Editing an antibody Fv against SdhE

The target is the FAD assembly factor SdhE from Alphaproteobacteria: MRSIRRGIKEMDILLKGFADENLAQMDDETLEIYEAILNENDQDLYQWVTGQAAAPEPLAGLIKTISQTYQK

The starting Fv, with its heavy chain (HC) and light chain (LC) each numbered sequentially: VH: EVQLVESGGGLVQPGGSLRLSCAASGFTFDDYSIHWVRQAPGKGLEWVARIDPDDGDTRYADSVKGRFTISADTSKNTAYLQMNSLRAEDTAVYYCARTKIFGGTTRRPLRYWGQGTLVTVSS VL: DIQMTQSPSSLSASVGDRVTITCRASQDLYYSRYNYLAWYQQKPGKAPKLLIYWASNLASGVPSRFSGSGSGTDFTLTISSLQPEDFATYYCQQSGSEPYTFGQGTKVEIK

Folding the sequences together gives this model.
Amino acid sequence: MRSIRRGIKEMDILLKGFADENLAQMDDETLEIYEAILNENDQDLYQWVTGQAAAPEPLAGLIKTISQTYQK
Amino acid sequence: EVQLVESGGGLVQPGGSLRLSCAASGFTFDDYSIHWVRQAPGKGLEWVARIDPDDGDTRYADSVKGRFTISADTSKNTAYLQMNSLRAEDTAVYYCARTKIFGGTTRRPLRYWGQGTLVTVSS
Amino acid sequence: DIQMTQSPSSLSASVGDRVTITCRASQDLYYSRYNYLAWYQQKPGKAPKLLIYWASNLASGVPSRFSGSGSGTDFTLTISSLQPEDFATYYCQQSGSEPYTFGQGTKVEIK
């Protein structure tokens, strides 16, 4: 059973904050990638955003941008 | 609004040359790969070429290598397809399309397409 | 090069029918979590329109009666209840490696 330490709430807050700051600037392709990210499980998202695992290739660019926001 | 507008199609004799243009507007040109895809009358779709305007990287289908050259002018937000040594089998509607560049990957579907320009190669 | 084979080449169906179109790739399209298979609709005289990307993701603005499934080498486009505006030719396309390649198309005719 995966640990809940990563917290669905923390990832949800981060993703919501990223969307609130960036939504108006996202083109349709980026919005589709963001939607795909929202459909991934929170454990994998946490590992990708924190750099504990490599993000899937098609998500990697946007995950990198989100990760930079997280480190602030 | 995203727009891609092809131009430069027409009638040309075998062995001749033609240059197609793909004028882009409504987006940051350097953030996207530009592709050419063609469709012979009554036939399916065939990918022809790609250019990444940011670094100039290009790829070609084997059917056009050595005869066609894709290029881009970022100051004009325009991609070009120079077609030399044209053959009857090059007769097609030529579409341009874009894909978003994310971290250098090219594994993207073709979301936005122009309306196409017809090239007819006939004596 | 990856060959893409669609079946059937054409079909005729009534409004309201469930329609399935299959696409087979000569090589596995799975890479880094996703299957790089797209579906397009093309109406006469128009450019292709993206319906499905990465095998199963519905593109923005596409009606929910369209769905994609499959993995690896075998993929399916389903129209759950065919509408008059769905008369078109449908293409699968792999975007996993260049050259990108398309299936030969499936023409859907509505009776």

Every structure and effect on binding described here is a computed prediction, and none has been measured.

The first candidate is built from the starting template with F to G at HC position 102 and Y to F at LC position 34. It is predicted to be the weaker binder. In the template, HC F102 in CDR-H3 rests against target T30 and I33, while LC Y34 in CDR-L1 hydrogen bonds to target E40 and lies against P58 and L59. The edits remove a ring and a hydroxyl, either of which could matter, but the candidate cannot be placed reliably on the target.

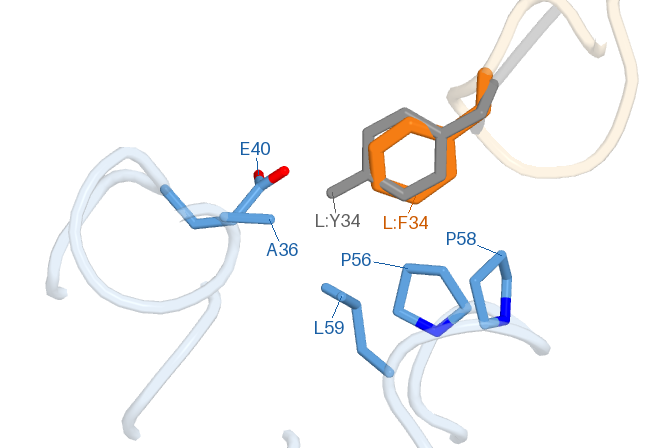
Y to F at LC position 34 near target E40, P58 and L59, with the old side chain in gray, the new one in orange and target residues in blue. These views use one predicted model apiece and draw its polar contacts as dashes; the text goes by what most predictions agree on, which may be fewer bonds.

For R to Y at HC position 108, in CDR-H3, the predicted result is a gain in binding. The arginine lies against target P58 and hydrogen bonds to its backbone. The tyrosine instead covers target E29 and E32 and hydrogen bonds to E32, while HC T106 gains contact with target I33. A ring with a polar tip seems to suit this helix, since it can cover the stems of the glutamates and also reach a carboxylate. This candidate becomes the template.

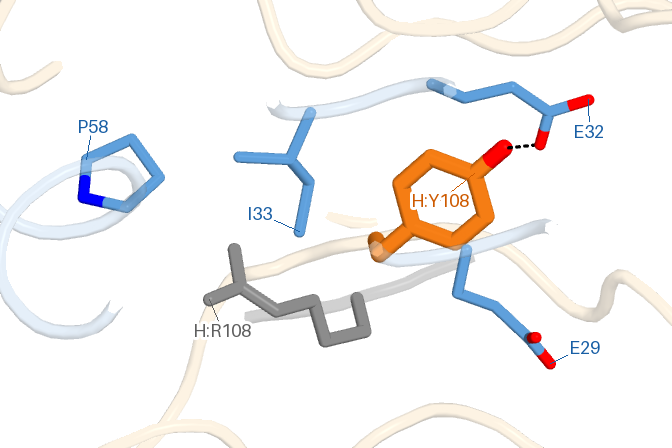
R to Y at HC position 108, with target E29, E32, I33 and P58.

Swapping R to K at both HC positions 98 and 107 is expected to leave a weaker binder. In the template, these CDR-H3 arginines form salt bridges with target E29 and E57, respectively. K98 keeps its bridge, but K107 only grazes E57. Lysine preserves the charge without arginine's broad, forked end, which may matter at position 107, although neither edit is tried alone.

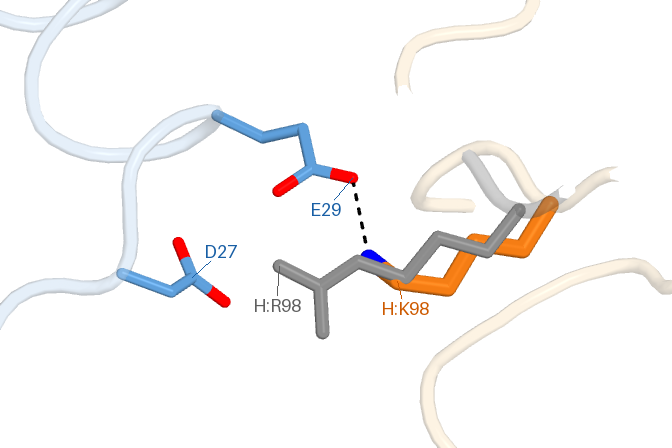
R to K at HC position 98, with target D27 and E29.

With R to H at HC position 98 and Y to N at LC position 31, the predicted affinity comes out far behind the template. Histidine is shorter than arginine and mostly uncharged, making it an unlikely substitute in the bridge to target E29. Asparagine removes the CDR-L1 ring that lies against target E57. No dependable model of the complex emerges, so these explanations rest on chemistry alone.

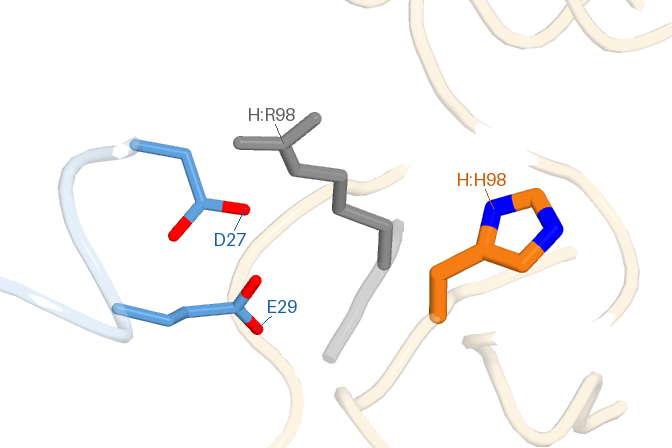
R to H at HC position 98, with target D27 and E29.

When it comes to K to L at HC position 100 and R to K at LC position 33, modelled binding gets much worse. HC L100, in CDR-H3, still touches target E29 but loses the lysine's salt bridge to D27. LC K33, in CDR-L1, keeps the arginine's bridges to target E40 and D44 and its contact with W48 and P56. The lost HC charge is the likelier cause, though the pairing leaves this unproven.

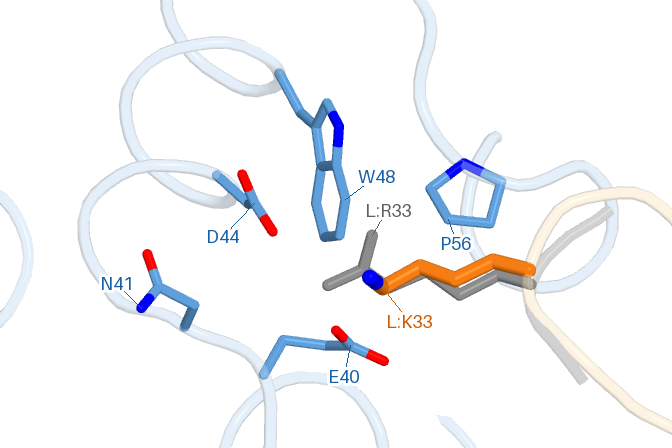
R to K at LC position 33, with target E40, D44, W48 and P56.

The next candidate carries R to Y at LC position 33, and its predicted affinity falls. The tyrosine still fits against target E40, W48 and P56, but the salt bridges to E40 and D44 become neutral hydrogen bonds. Several CDR-H3 contacts also slip away. This acidic pair appears to want a positive charge as well as a hydrogen bond donor.

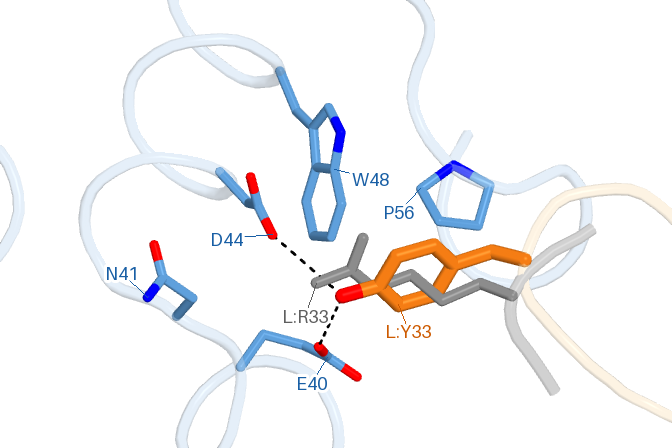
R to Y at LC position 33, with target E40, D44, W48 and P56.

Built from the same template, the candidate with K to D at HC position 100 is predicted to be by far the weaker binder. The lysine sits against target D27 and E29 and pairs with the charge of D27. Aspartate would put a negative charge beside both acids. The model finds no convincing arrangement for the complex, but repulsion is a plausible reason for the loss.

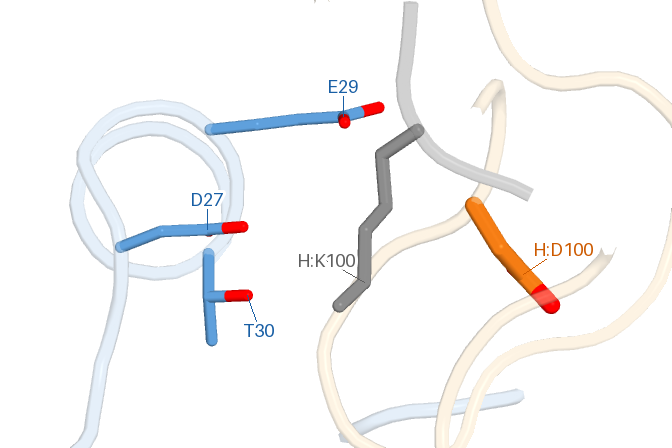
K to D at HC position 100, with target D27, E29 and T30.

For Y to N at HC position 108, the computed result is a loss of binding relative to the template. Asparagine gives up the tyrosine's contact with target E29 and E32, including the hydrogen bond, and merely brushes P58. It is polar, but probably too short to do the ring's work.

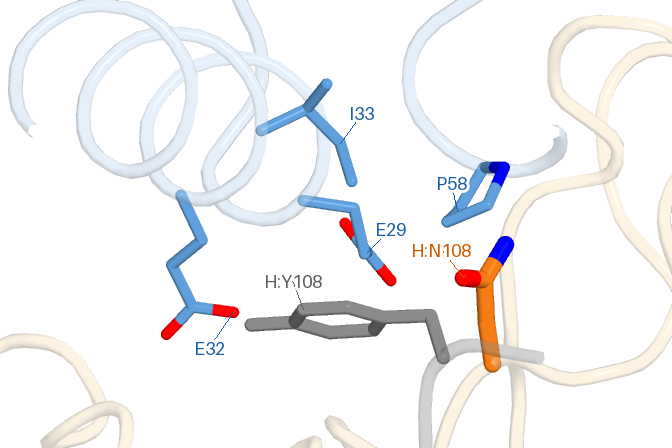
Y to N at HC position 108, with target E29, E32 and P58.

Swapping Y to H at HC position 108 is expected to weaken the binder. Histidine keeps a hydrogen bond to target E32 and touches I33, but it no longer lies across E29 and E32. The hydrogen bond alone is apparently not enough, and the coverage of the larger ring seems to count.

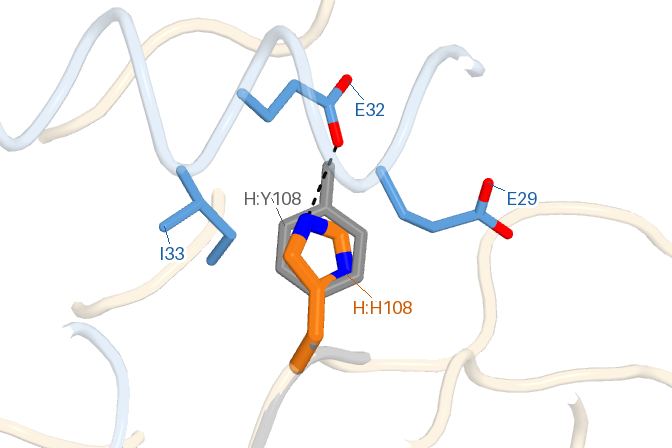
Y to H at HC position 108, with target E29, E32 and I33.

With A to V at LC position 59 and Y to W at LC position 100, the predicted affinity comes out ahead. Position 59, in CDR-L2, only skims target E32 with either side chain, and position 100, in CDR-L3, makes no lasting target contact. Nearby, HC T105 settles against target E57 as LC Y31 draws back from it. These contacts do not explain the gain, and neither edit can be credited alone. Both enter the template.

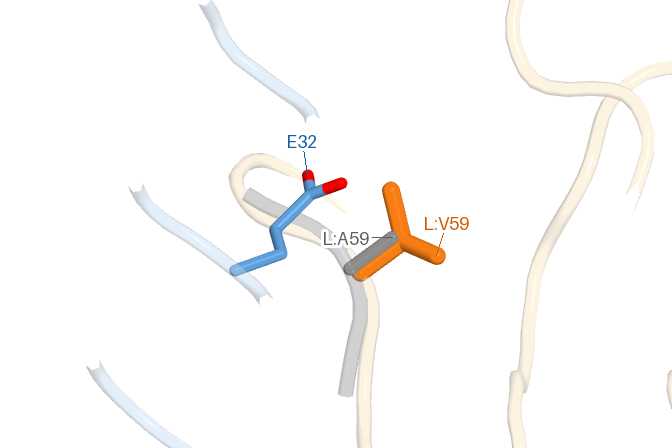
A to V at LC position 59, with target E32.

When it comes to R to F at HC position 98 and R to S at HC position 107, modelled binding gets much worse. Neither phenylalanine nor serine can replace the salt bridges to target E29 and E57. The candidate yields no trustworthy docking, so new contacts cannot be read, but losing two positive charges against an acidic surface is a likely explanation.

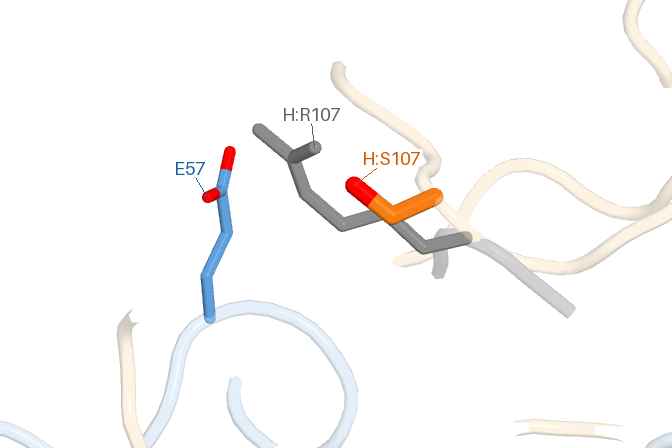
R to S at HC position 107, with target E57.

The template is next modified with K to R at HC position 100 and T to K at HC position 106, and its predicted affinity falls. R100 keeps the bridge to target D27 and adds a hydrogen bond to T30. K106, also in CDR-H3, abandons the threonine's contact with target I33 and finds no stable partner. A long, charged side chain may fit poorly beside that isoleucine, though the arginine could share the blame.

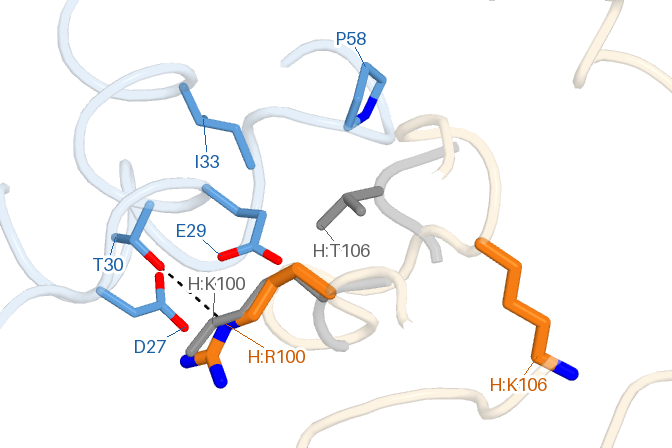
K to R at HC position 100 and T to K at HC position 106, with target D27, E29, T30 and I33.

Another candidate is built with Y to Q at HC position 108 and Y to W at LC position 36. It is predicted to be much the weaker binder. LC W36, in CDR-L1, meets target P58 as the tyrosine does. HC Q108 loses the hold on target E29 and E32 and only brushes I33 and P58, while HC F102 shifts off target G61 and L62. This fits a preference for tyrosine at HC position 108, although the bulkier tryptophan may add to the loss.

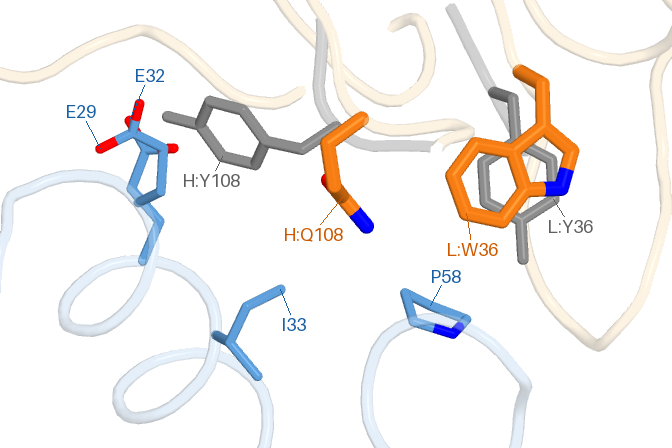
Y to Q at HC position 108 and Y to W at LC position 36, with target E29, E32, I33 and P58.

For T to I at HC position 106 and Y to G at LC position 34, the computed result is a large loss of binding. HC I106 touches target E57 in place of I33. LC G34 has no side chain to hydrogen bond with target E40 or cover L59, and it scarcely reaches P58. Removing a ring that serves both polar and nonpolar neighbours is probably costly, but its effect cannot be separated from the HC edit.

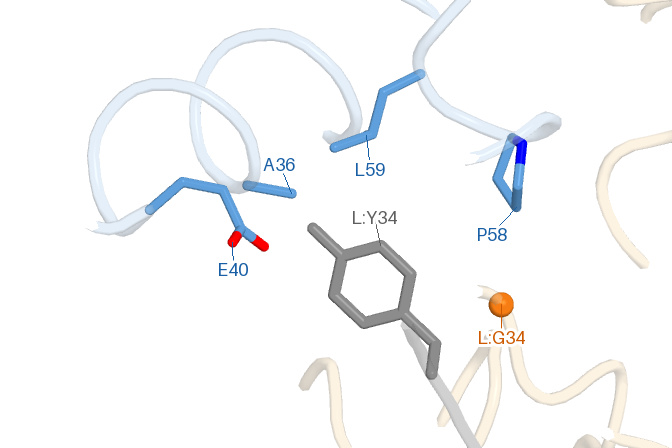
Y to G at LC position 34, with target E40, P58 and L59.

Swapping Y to R at both HC position 112 and LC position 53 is expected to leave about as good a binder. HC R112, in CDR-H3, trades the tyrosine's hydrogen bond to target D28 and its contact with D28 and E29 for a salt bridge to D28. LC R53, a framework residue, rests on target E32 and hydrogen bonds to its backbone just as the tyrosine does. The edits may be neutral or may cancel, and the template stays unchanged.

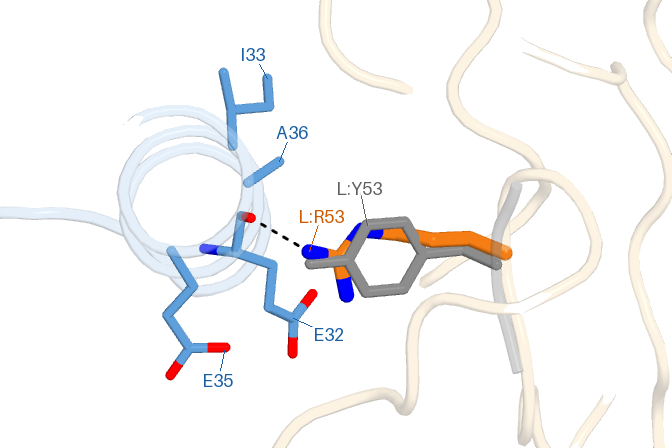
Y to R at LC position 53, with target E32, I33 and A36.

With Y to R at HC position 112 and Y to F at LC position 53, the predicted affinity comes out ahead. HC R112 again bridges to target D28. LC F53 stays against target E32 but gives up the backbone hydrogen bond, and HC F102 and Y108 gain contact with target I33. This candidate differs from the previous one only at LC position 53, so phenylalanine is favored over arginine there, perhaps because a nonpolar ring sits better on the helix. The contribution of R112 itself remains unknown. Both edits join the template.

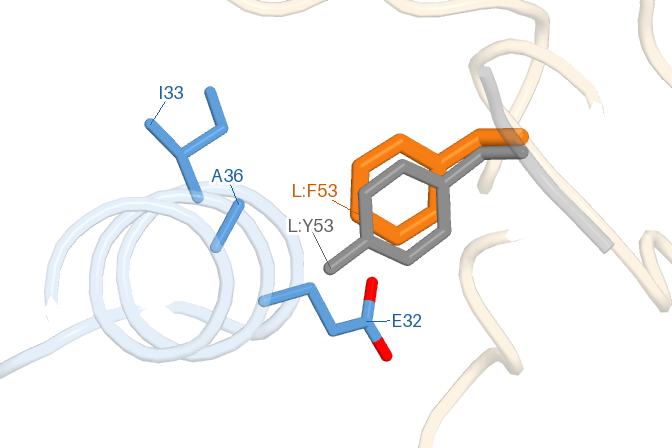
Y to F at LC position 53, with target E32, I33 and A36.

When it comes to Y to K at LC position 31 and V to K at LC position 59, modelled binding gets much worse. K31 loses the tyrosine's faint contact with target E57, and K59 stays as marginal to target E32 as the valine. Neither forms a salt bridge, and several CDR-H3 contacts rearrange. The size of the loss is not explained by these contacts, but a positive charge near an acid is evidently no guarantee of a predicted gain.

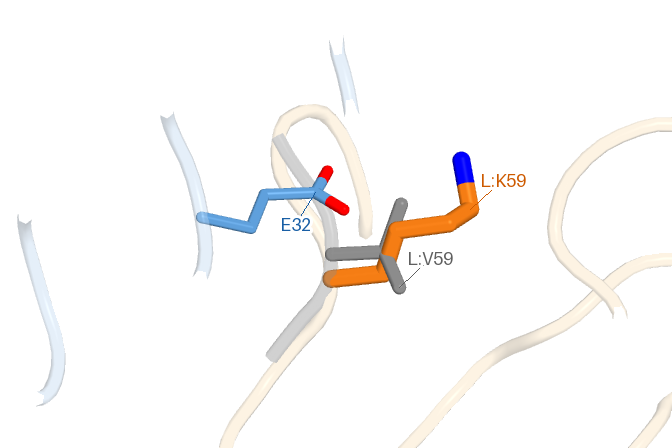
V to K at LC position 59, with target E32.

The template is modified with Y to H at HC position 32, in CDR-H1, and its predicted affinity holds roughly steady. Histidine keeps the hydrogen bond to target D27 without the tyrosine's closer surface contact. Either polar ring seems to serve here, and the tyrosine is retained.

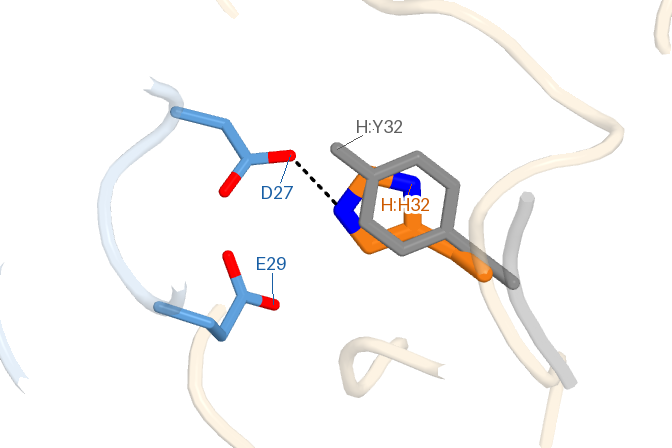
Y to H at HC position 32, with target D27 and E29.

The best design overall carries R to Y at HC position 108, Y to R at HC position 112, Y to F at LC position 53, A to V at LC position 59 and Y to W at LC position 100. It is predicted to bind far better than the starting Fv, with moderate confidence in the modelled interface.

Its sequences are: VH: EVQLVESGGGLVQPGGSLRLSCAASGFTFDDYSIHWVRQAPGKGLEWVARIDPDDGDTRYADSVKGRFTISADTSKNTAYLQMNSLRAEDTAVYYCARTKIFGGTTRYPLRRWGQGTLVTVSS VL: DIQMTQSPSSLSASVGDRVTITCRASQDLYYSRYNYLAWYQQKPGKAPKLLIFWASNLVSGVPSRFSGSGSGTDFTLTISSLQPEDFATYYCQQSGSEPWTFGQGTKVEIK

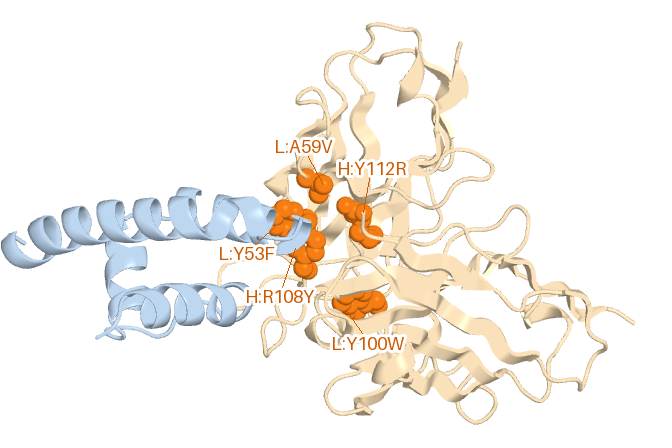
The whole final complex, with the target in pale blue, the binder in pale orange and the side chains that differ from the start as orange spheres.

Against this target, the predictions favor positive side chains that reach specific acids. HC K100 pairs with target D27, HC R98 with E29, HC R107 with E57, HC R111 and R112 with D28, HC R111 also with E32, and LC R33 with E40 and D44. Single edits support this preference at HC position 100 and LC position 33, while elsewhere it rests on paired edits or contacts alone.

Among those charges, the predictions favor aromatic rings. The clearest case is tyrosine at HC position 108, covering target E29, E32 and I33 and hydrogen bonding to E32. Phenylalanine suits LC position 53 beside target E32, and HC position 32 accepts tyrosine or histidine at target D27. HC F102 and T106 and LC Y34, Y36 and W54 cover the largely nonpolar surface around target I33, P58 and L59. LC V59 and W100 are favored as a pair, for reasons that remain unclear.

The predictions argue against an acid at HC position 100, smaller polar residues at HC position 108, and removing the charges that form salt bridges. More tentatively, they also disfavor replacing the rings at HC position 102 or LC position 34 with glycine, and adding lysines that find no partner.